Biochemist: The target is the flagellar basal body rod protein FlgB from a Planctomycetota bacterium, possibly just one domain of it.

Target sequence: MNISLTAADNITEVLSKILEFTERRRALITQNIMNVNTPGYEPKDMDVTEFADLMAQAISEHIYSQRLLLCDGKHVHFGREGSFETTSLIDERAAELLATDSREYLRYQTAKLSENLLNSHVAAGLLDRREMRDAPPRYF

Starting nanobody, numbered sequentially along the chain: QVQLQESGGGLVQAGGSLRLSCAASGNISSIFAMGWYRQAPGKEREFVAGILLLLRLYADSVKGRFTISRDNAKNTVYLQMNSLKPEDTAVYYCAAYDVITDEEYWGQGTQVTVSS

Co-folded model of the target and the binder:
């Protein structure tokens, strides 16, 4: 009998999606920072609130029914076999800041980057602990 | 093994503010999510606000008026409720979820009453 290390439980899947989301968001925020002096640049972000709500729904379904329910949102789409697609948006607040106060723009982007990196770090740690909880005993 | 203790409820006039606290104790090292639900008489319990990792979530009905926050040193989650309306009247429950044990914890609830 093969216990698949890729056969994640429902919460492992949720944590993996959080990691994937934070990695994509990091790339967008990094691009926003690198383009602070690029004429006509339109800063982008992801819909963090929508994603967080979808993850909370998935956890709630797991608690109630032991089933994984990953619902699509407007900017987040889950596919079969674990595929995951996101749509970026123009960050209107960032665009306004970029046009009026580049110093505050960089503070805004740097604060988001720091928060995003911490979320990634915490999620990765919990994923590892959850997988160790479910791993078969190691004898030998 | 986790105990949740709510405080800060009470009677307040419409337009007023209250701050709810939920202190967590016990074996809390793997609490993944904490938040607030509410239940008005004759209605189902509904989500109000939560913290999932560092991500803050709000029900549409409270966005802009309520703010959730966490003090990690005290293992306490706060709900700052501003611009209160009579329809915010409910028993408010703190909840927590431990992502390692799959255990869900609930407080006893605290009454919030918003008068006209």
């Amino acid at each position: 009998m093969n216990i698949s290390l890729t056969a994640a439980d429902n919460i492992t899947e949720v944590l993996s999606k959080i990691l994937e989301f934070t990695e994509r968001r990091r790339a967008l925020i990094t691009q926003n920072i690198m383009n602070v002096n690029t004429p006509g640049y339109e800063p982008k972000d992801m819909d963090v609130t929508e994603f967080a709500d979808l993850m909370a729904q998935a956890i709630s379904e797991h608690i109630y029914s032991q089933r994984l329910l990953l619902c699509d949102g407007k900017h987040v789409h889950f596919g079969r076999e674990g595929s995951f697609e996101t749509t970026s948006l123009i960050d209107e607040r960032a665009a306004e800041l970029l046009a009026t106060d580049s110093r505050e723009y960089l503070r805004y982007q740097t604060a988001k980057l720091s928060e995003n990196l911490l979320n990634s770090h915490v999620a990765a740690g919990l994923l590892d602990r959850r997988e160790m909880r479910d791993a078969p005993p190691r004898y030998f | 093994q986790v105990q949740l203790q709510e405080s800060g409820g009470g009677l307040v006039q419409a337009g007023g503010s209250l701050r709810l606290s939920c202190a967590a104790s016990g074996n809390i090292s793997s609490i993944f999510a904490m938040g607030w639900y509410r239940q008005a008489p004759g209605k189902e319990r509904e989500f109000v606000a939560g913290i999932l990792l560092l991500l803050r979530l709000y029900a549409d009905s409270v966005k802009g008026r309520f703010t959730i926050s966490r003090d990690n040193a005290k293992n306490t989650v706060y709900l700052q409720m501003n611009s209160l309306k009579p329809e915010d009247t409910a028993v408010y429950y703190c909840a927590a979820y431990d992502v390692i044990t799959d255990e869900e914890y609930w407080g006893q609830g605290t009454q919030v009453t918003v008068s006209s």

Structural biologist: Every structure and binding effect here is computed rather than measured.

Biochemist: The binder's Leu54, in CDR2, packs against target Leu118 and Asn119, with a backbone hydrogen bond to Asn119. What's Leu54Gly likely to do to binding?

Structural biologist: Likely nothing. Glycine only grazes target Glu115 and Asn119, but binder Leu55 picks up target Val48, which may compensate. We keep the starting design.

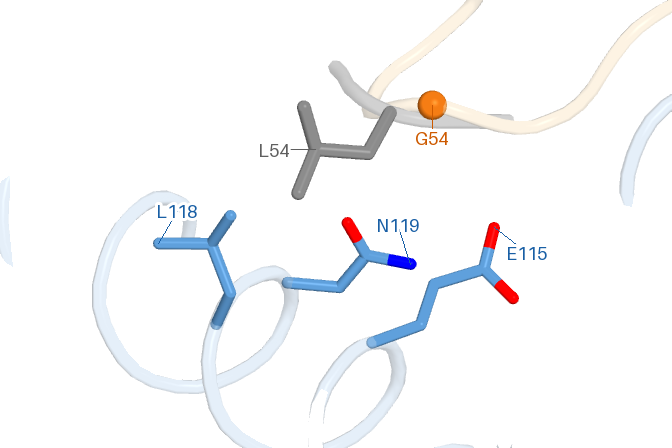
Leu54Gly near target Glu115, Leu118 and Asn119, with the old side chain gray, the new one orange and target residues blue. Dashes in these pictures mark polar contacts in a single prediction; the description keeps to bonds found in a majority of the models.

Biochemist: Binder Leu57 rests on target Ala52, while Asp102, in CDR3, hydrogen-bonds to target His62 and forms salt bridges with Arg130 and Arg133. Should Leu57Ile with Asp102Asn bind worse than the running best?

Structural biologist: Yes, far worse by prediction, and no reliable binding arrangement emerges. Losing the negative charge beside the arginines is a plausible cause, but this round cannot separate the replacements. Both are dropped.

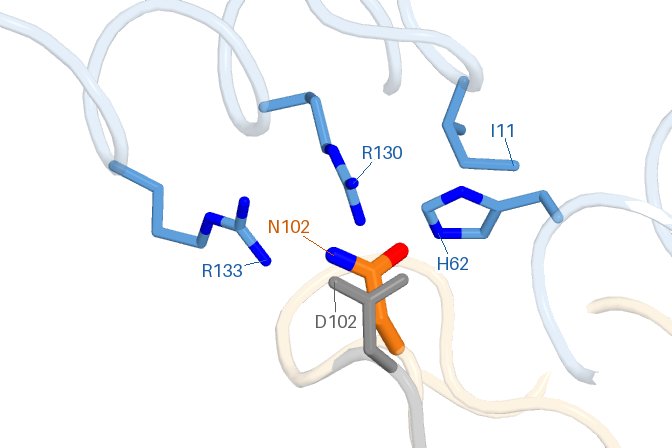
Asp102Asn laid onto the earlier design's pose, with target Ile11, His62, Arg130 and Arg133.

Biochemist: Binder Ser30, in CDR1, just brushes target Arg129, and Leu53 packs against target Ile18, Val122 and Ala123. Up, down or flat: binding after Ser30Gly with Leu53Ile?

Structural biologist: Predicted up, making this the running best. Ile53 trades Ile18 for Asn119, and Gly30 skims Leu126 and Arg129. Binder Ser29 gains a hydrogen bond to Arg129, and binder Leu52 meets target Met55. The loops may settle better, though neither replacement can take sole credit.

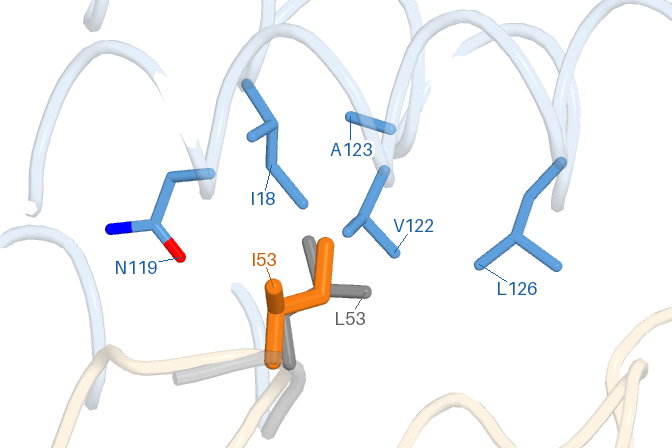
Leu53Ile among target Ile18, Asn119, Val122, Ala123 and Leu126.

Biochemist: Binder Leu52 now lies against target Met55 and Ala56. What's Leu52Phe likely to do?

Structural biologist: Likely diminish binding, so leucine stays. The ring keeps Met55 but shifts from Ala56 to Ala52. A rigid aromatic may fit this spot less comfortably.

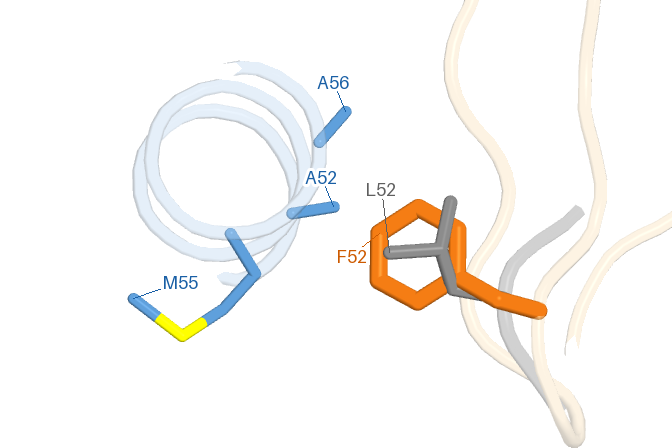
Leu52Phe beside target Ala52, Met55 and Ala56.

Biochemist: Take that same leucine, plus binder Gly30, which grazes target Leu126 and Arg129. Would Gly30Met with Leu52Trp bind worse than the running best?

Structural biologist: Yes, predicted far worse, with no trustworthy placement on the target. Both add bulk, and crowding at 52 would fit the phenylalanine result, but either could be responsible. Neither is kept.

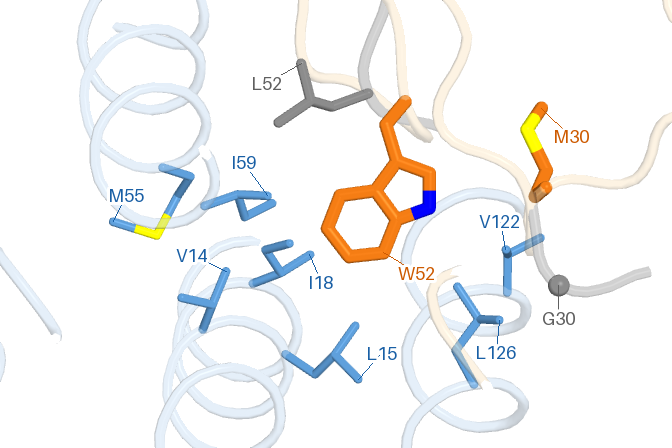
Leu52Trp and Gly30Met with target Val14, Leu15, Ile18, Met55, Ile59, Val122 and Leu126.

Biochemist: Binder Leu55, in CDR2, touches target Ala52. Up, down or flat after Leu55Trp?

Structural biologist: Sharply up in the prediction, and it becomes the running best. Tryptophan reaches target Ile18, Phe21, Thr22, Val48, Phe51, Ala52 and Asn119, while binder Ile100 gains target Leu126. The broad ring probably fills a largely hydrophobic pocket between helices that leucine left mostly empty.

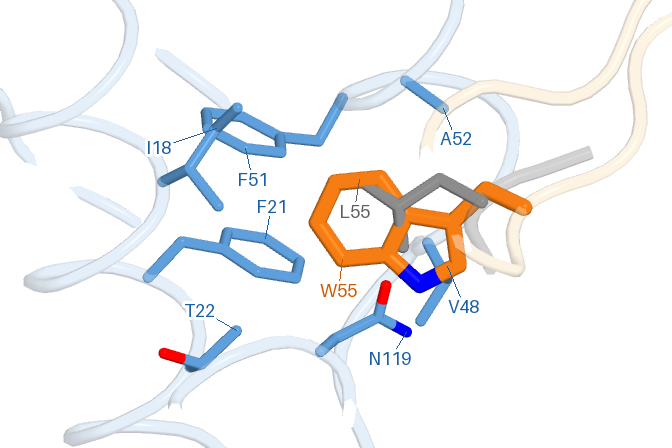
Leu55Trp amid target Ile18, Phe21, Thr22, Val48, Phe51, Ala52 and Asn119.

Biochemist: With binder Trp55 in that pocket and Leu52 on target Met55 and Ala56, what are Leu52Ile and Trp55Met together likely to do?

Structural biologist: Likely nothing, so the running best stands. Ile52 keeps the same partners. The binder's new methionine touches only target Ile18, Val48 and Phe51, and binder Leu54 loses its packing on Asn119. Perhaps a long, flexible side chain reaches deep enough to serve.

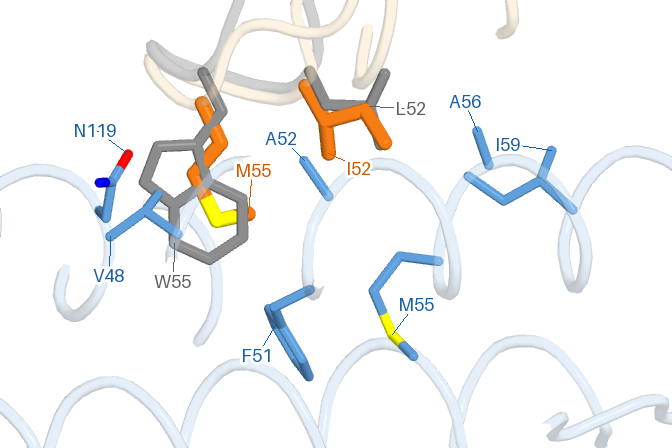
Trp55Met and Leu52Ile with target Val48, Phe51, Ala52, Met55, Ala56, Ile59 and Asn119.

Biochemist: Binder Tyr97, in CDR3, sits against target Ile11, Ile59 and Ile63. Should Tyr97Phe bind worse?

Structural biologist: No, it should bind about the same. Phenylalanine meets the same isoleucines, though binder Leu52 leaves target Ala56. The ring seems to matter more than the hydroxyl. Tyrosine remains.

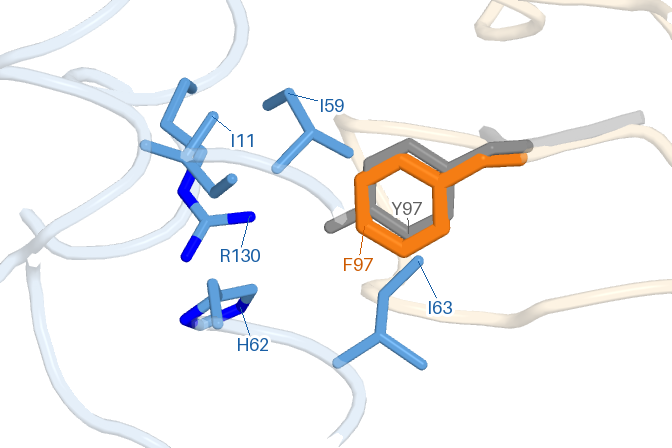
Tyr97Phe near target Ile11, Ile59, His62, Ile63 and Arg130.

Biochemist: And from that tyrosine on the isoleucines, up, down or flat after Tyr97Trp?

Structural biologist: Predicted down, so it is discarded. Tryptophan still reaches the isoleucines, but binder Val99 loses target Ile11 and binder Leu52 loses Ala56. The larger ring may nudge its neighbors away.

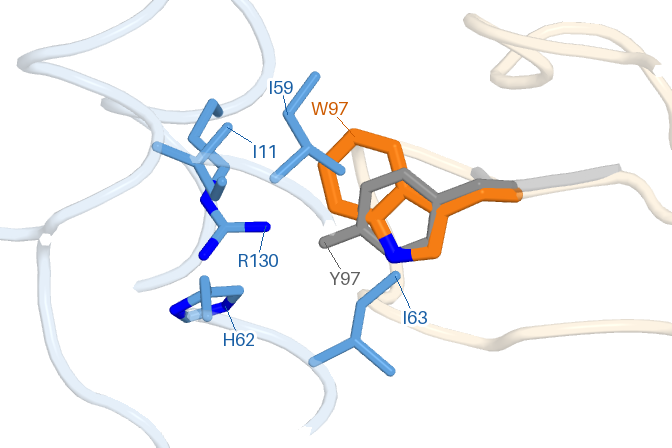
Tyr97Trp near target Ile11, Ile59, His62, Ile63 and Arg130.

Biochemist: Binder Ser29 hydrogen-bonds to target Arg129 through both backbone and side chain. What's Ser29Met likely to do?

Structural biologist: Likely nothing, and serine stays. Methionine lies against Arg129 without those bonds, suggesting that they contribute little overall.

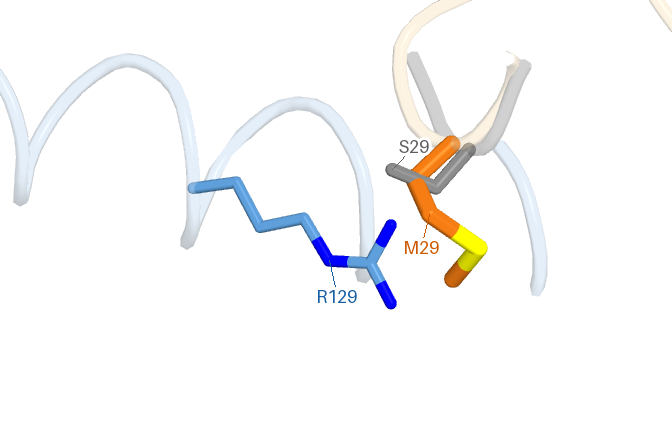
Ser29Met beside target Arg129.

Biochemist: Binder Asp102 still engages target His62, Arg130 and Arg133. Would Asp102Ile bind worse than the running best?

Structural biologist: Yes, it should bind far worse, so we retain aspartate. Isoleucine packs against target Ile11 and His62, but the hydrogen bond and salt bridges vanish, and binder Leu52 loses target Met55 and Ala56. Together with the asparagine variant, this suggests the arginines need a negative partner.

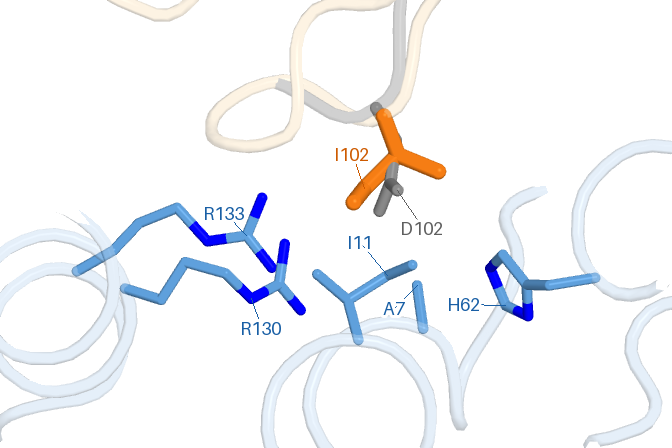
Asp102Ile with target Ala7, Ile11, His62, Arg130 and Arg133.

Biochemist: Binder Leu54 currently contacts target Glu115, Leu118 and Asn119, with its backbone bonded to Asn119. Up, down or flat after Leu54Phe?

Structural biologist: Predicted flat, leaving leucine in place. Phenylalanine exchanges Glu115 for Val122 and keeps the backbone bond. Since glycine was tolerated too, side chain size seems unimportant here.

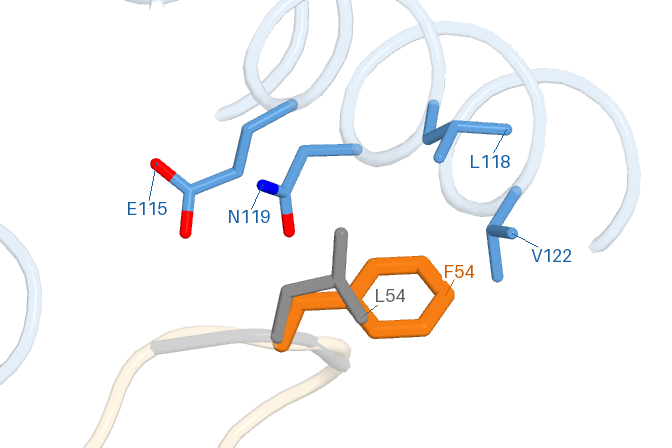
Leu54Phe against target Glu115, Leu118, Asn119 and Val122.

Biochemist: Binder Ile53 packs against target Asn119, Val122 and Ala123. What's Ile53Met likely to do?

Structural biologist: Likely nothing, and isoleucine stays. Methionine adds target Ile18, while binder Leu52 loses target Met55, so gain and loss may cancel.

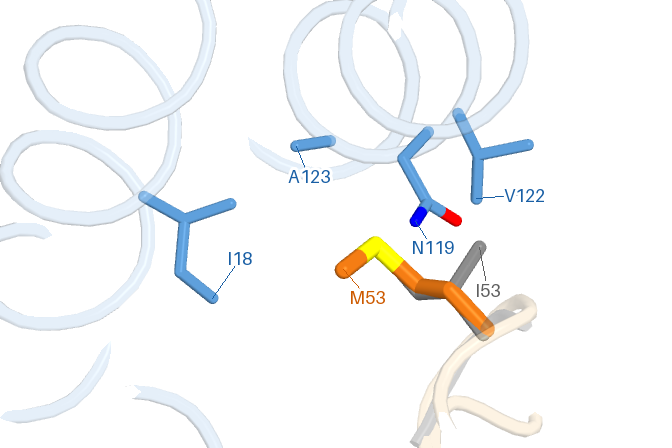
Ile53Met among target Ile18, Asn119, Val122 and Ala123.

Biochemist: Binder Phe32, in CDR1, contacts target Leu15, Ile18, Ile59 and Leu126. Should Phe32Leu bind worse?

Structural biologist: No, it should bind better, and it becomes the running best. Leucine gives up only Ile18, which binder Ile53 now reaches, and binder Tyr97 gains a hydrogen bond to target Arg130. Binder Leu52 slips off Ala56, and Ile100 off Leu126 and Arg130. A smaller hydrophobic side chain may let its neighbors seat better.

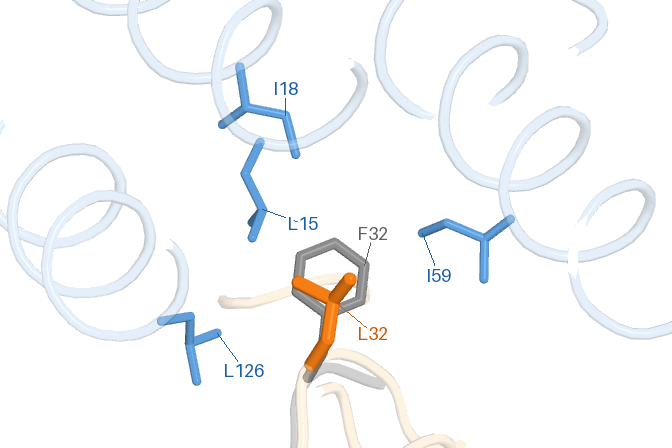
Phe32Leu among target Leu15, Ile18, Ile59 and Leu126.

Biochemist: That leaves binder Leu52 on target Ala52 and Met55. Up, down or flat after Leu52Ile alone?

Structural biologist: Flat by prediction, so we keep leucine. Isoleucine touches target Met55 and Ala56, while binder Ile53 loses Ile18. Unlike the aromatics, it matches leucine's size, which probably explains the tolerance.

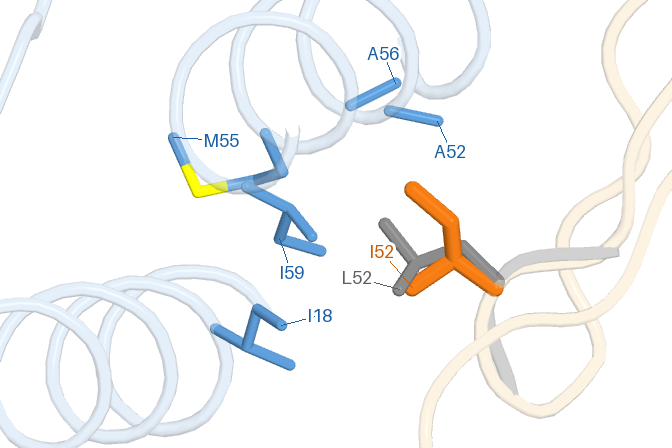
Leu52Ile near target Ile18, Ala52, Met55, Ala56 and Ile59.

Biochemist: Binder Leu57 rests on target Ala52 and Asp53. Binder Ile100 lies along target Arg129, its backbone hydrogen-bonded to Arg133. What are Leu57Thr and Ile100Asn together likely to do?

Structural biologist: Likely nothing, and neither is carried forward. Thr57 keeps the same partners, while Asn100 only brushes the arginines. Neither position appears to need a large hydrophobic side chain.

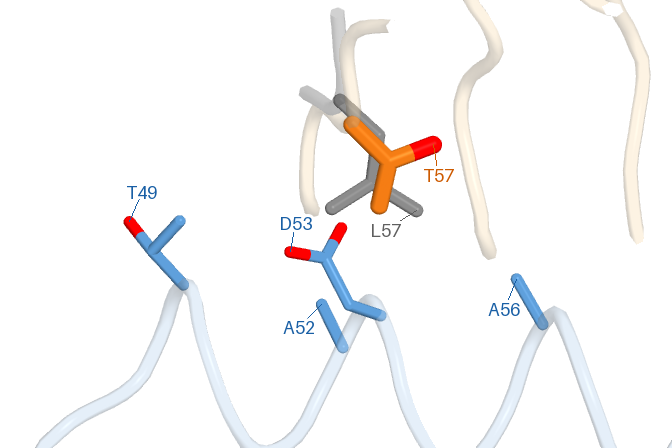
Leu57Thr beside target Thr49, Ala52, Asp53 and Ala56.

Biochemist: Binder Ile53 contacts target Ile18, Asn119, Val122 and Ala123, and Trp55 occupies the pocket by target Phe21 and Phe51. Would Ile53Ser with Trp55Ile bind worse?

Structural biologist: Yes, predicted far worse, so both are rejected. Ser53 swaps its packing for a hydrogen bond to Asn119, Ile55 reaches only Val48 and Ala52, and binder Tyr97 loses its bond to Arg130. Lost hydrophobic burial is the likely cause, though I cannot divide it between the replacements.

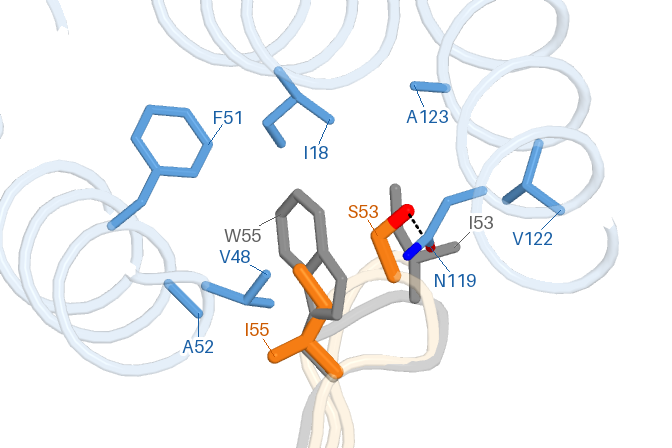
Trp55Ile and Ile53Ser with target Ile18, Val48, Phe51, Ala52, Asn119, Val122 and Ala123.

Biochemist: Binder Ser29 still hydrogen-bonds to target Arg129. Up, down or flat after Ser29Ala?

Structural biologist: Predicted flat, and serine stays. Alanine makes only glancing contact with Leu126 and Arg129. As with methionine, the bond looks dispensable.

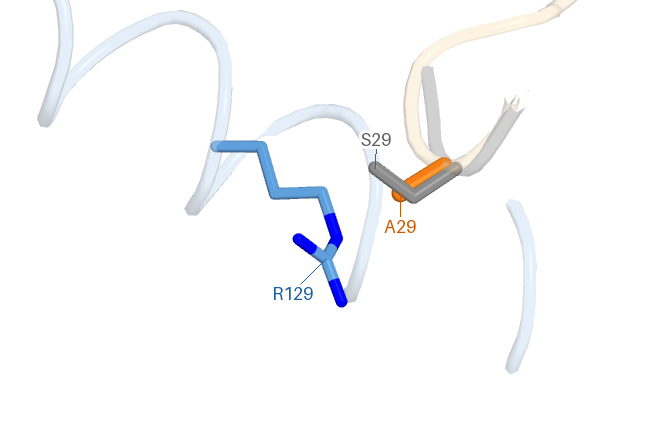
Ser29Ala beside target Arg129.

Biochemist: Which design comes out best overall?

Structural biologist: The one carrying Ser30Gly, Phe32Leu, Leu53Ile and Leu55Trp. It is predicted to bind far better than the start, with a confidently modelled interface.

Final sequence: QVQLQESGGGLVQAGGSLRLSCAASGNISGILAMGWYRQAPGKEREFVAGILILWRLYADSVKGRFTISRDNAKNTVYLQMNSLKPEDTAVYYCAAYDVITDEEYWGQGTQVTVSS

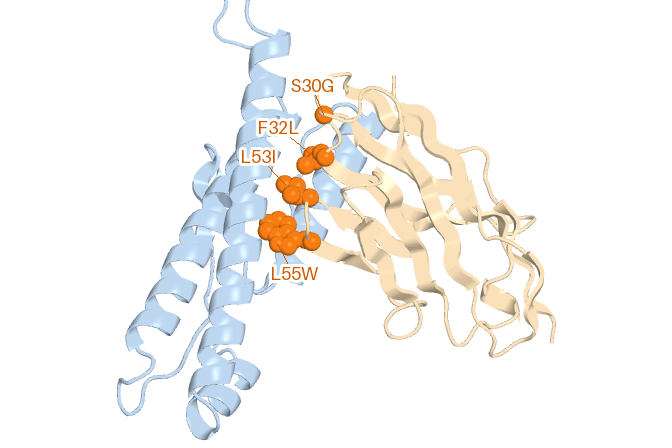
The whole final complex, with the target pale blue, the binder pale orange and side chains that differ from the start as orange spheres.

Biochemist: So what does this target want from a binder?

Structural biologist: The predictions favor well-fitted hydrophobic side chains against its helices, plus a negative charge. Binder position 55 wants reach into the pocket by target Phe21 and Phe51: tryptophan gives the large gain, and methionine holds level alongside Leu52Ile. Binder Asp102 supplies the charge facing target Arg130, with a hydrogen bond to His62.

Elsewhere on the binder, they favor leucine over phenylalanine at 32, leucine or isoleucine at 52, isoleucine or methionine at 53, and tyrosine or phenylalanine at 97. Positions 29 and 54 look tolerant, as do 57 and 100 in the pairing of threonine with asparagine. The predictions argue against aromatics at 52, tryptophan at 97, shrinking 53 and 55 together, and removing the charge at 102.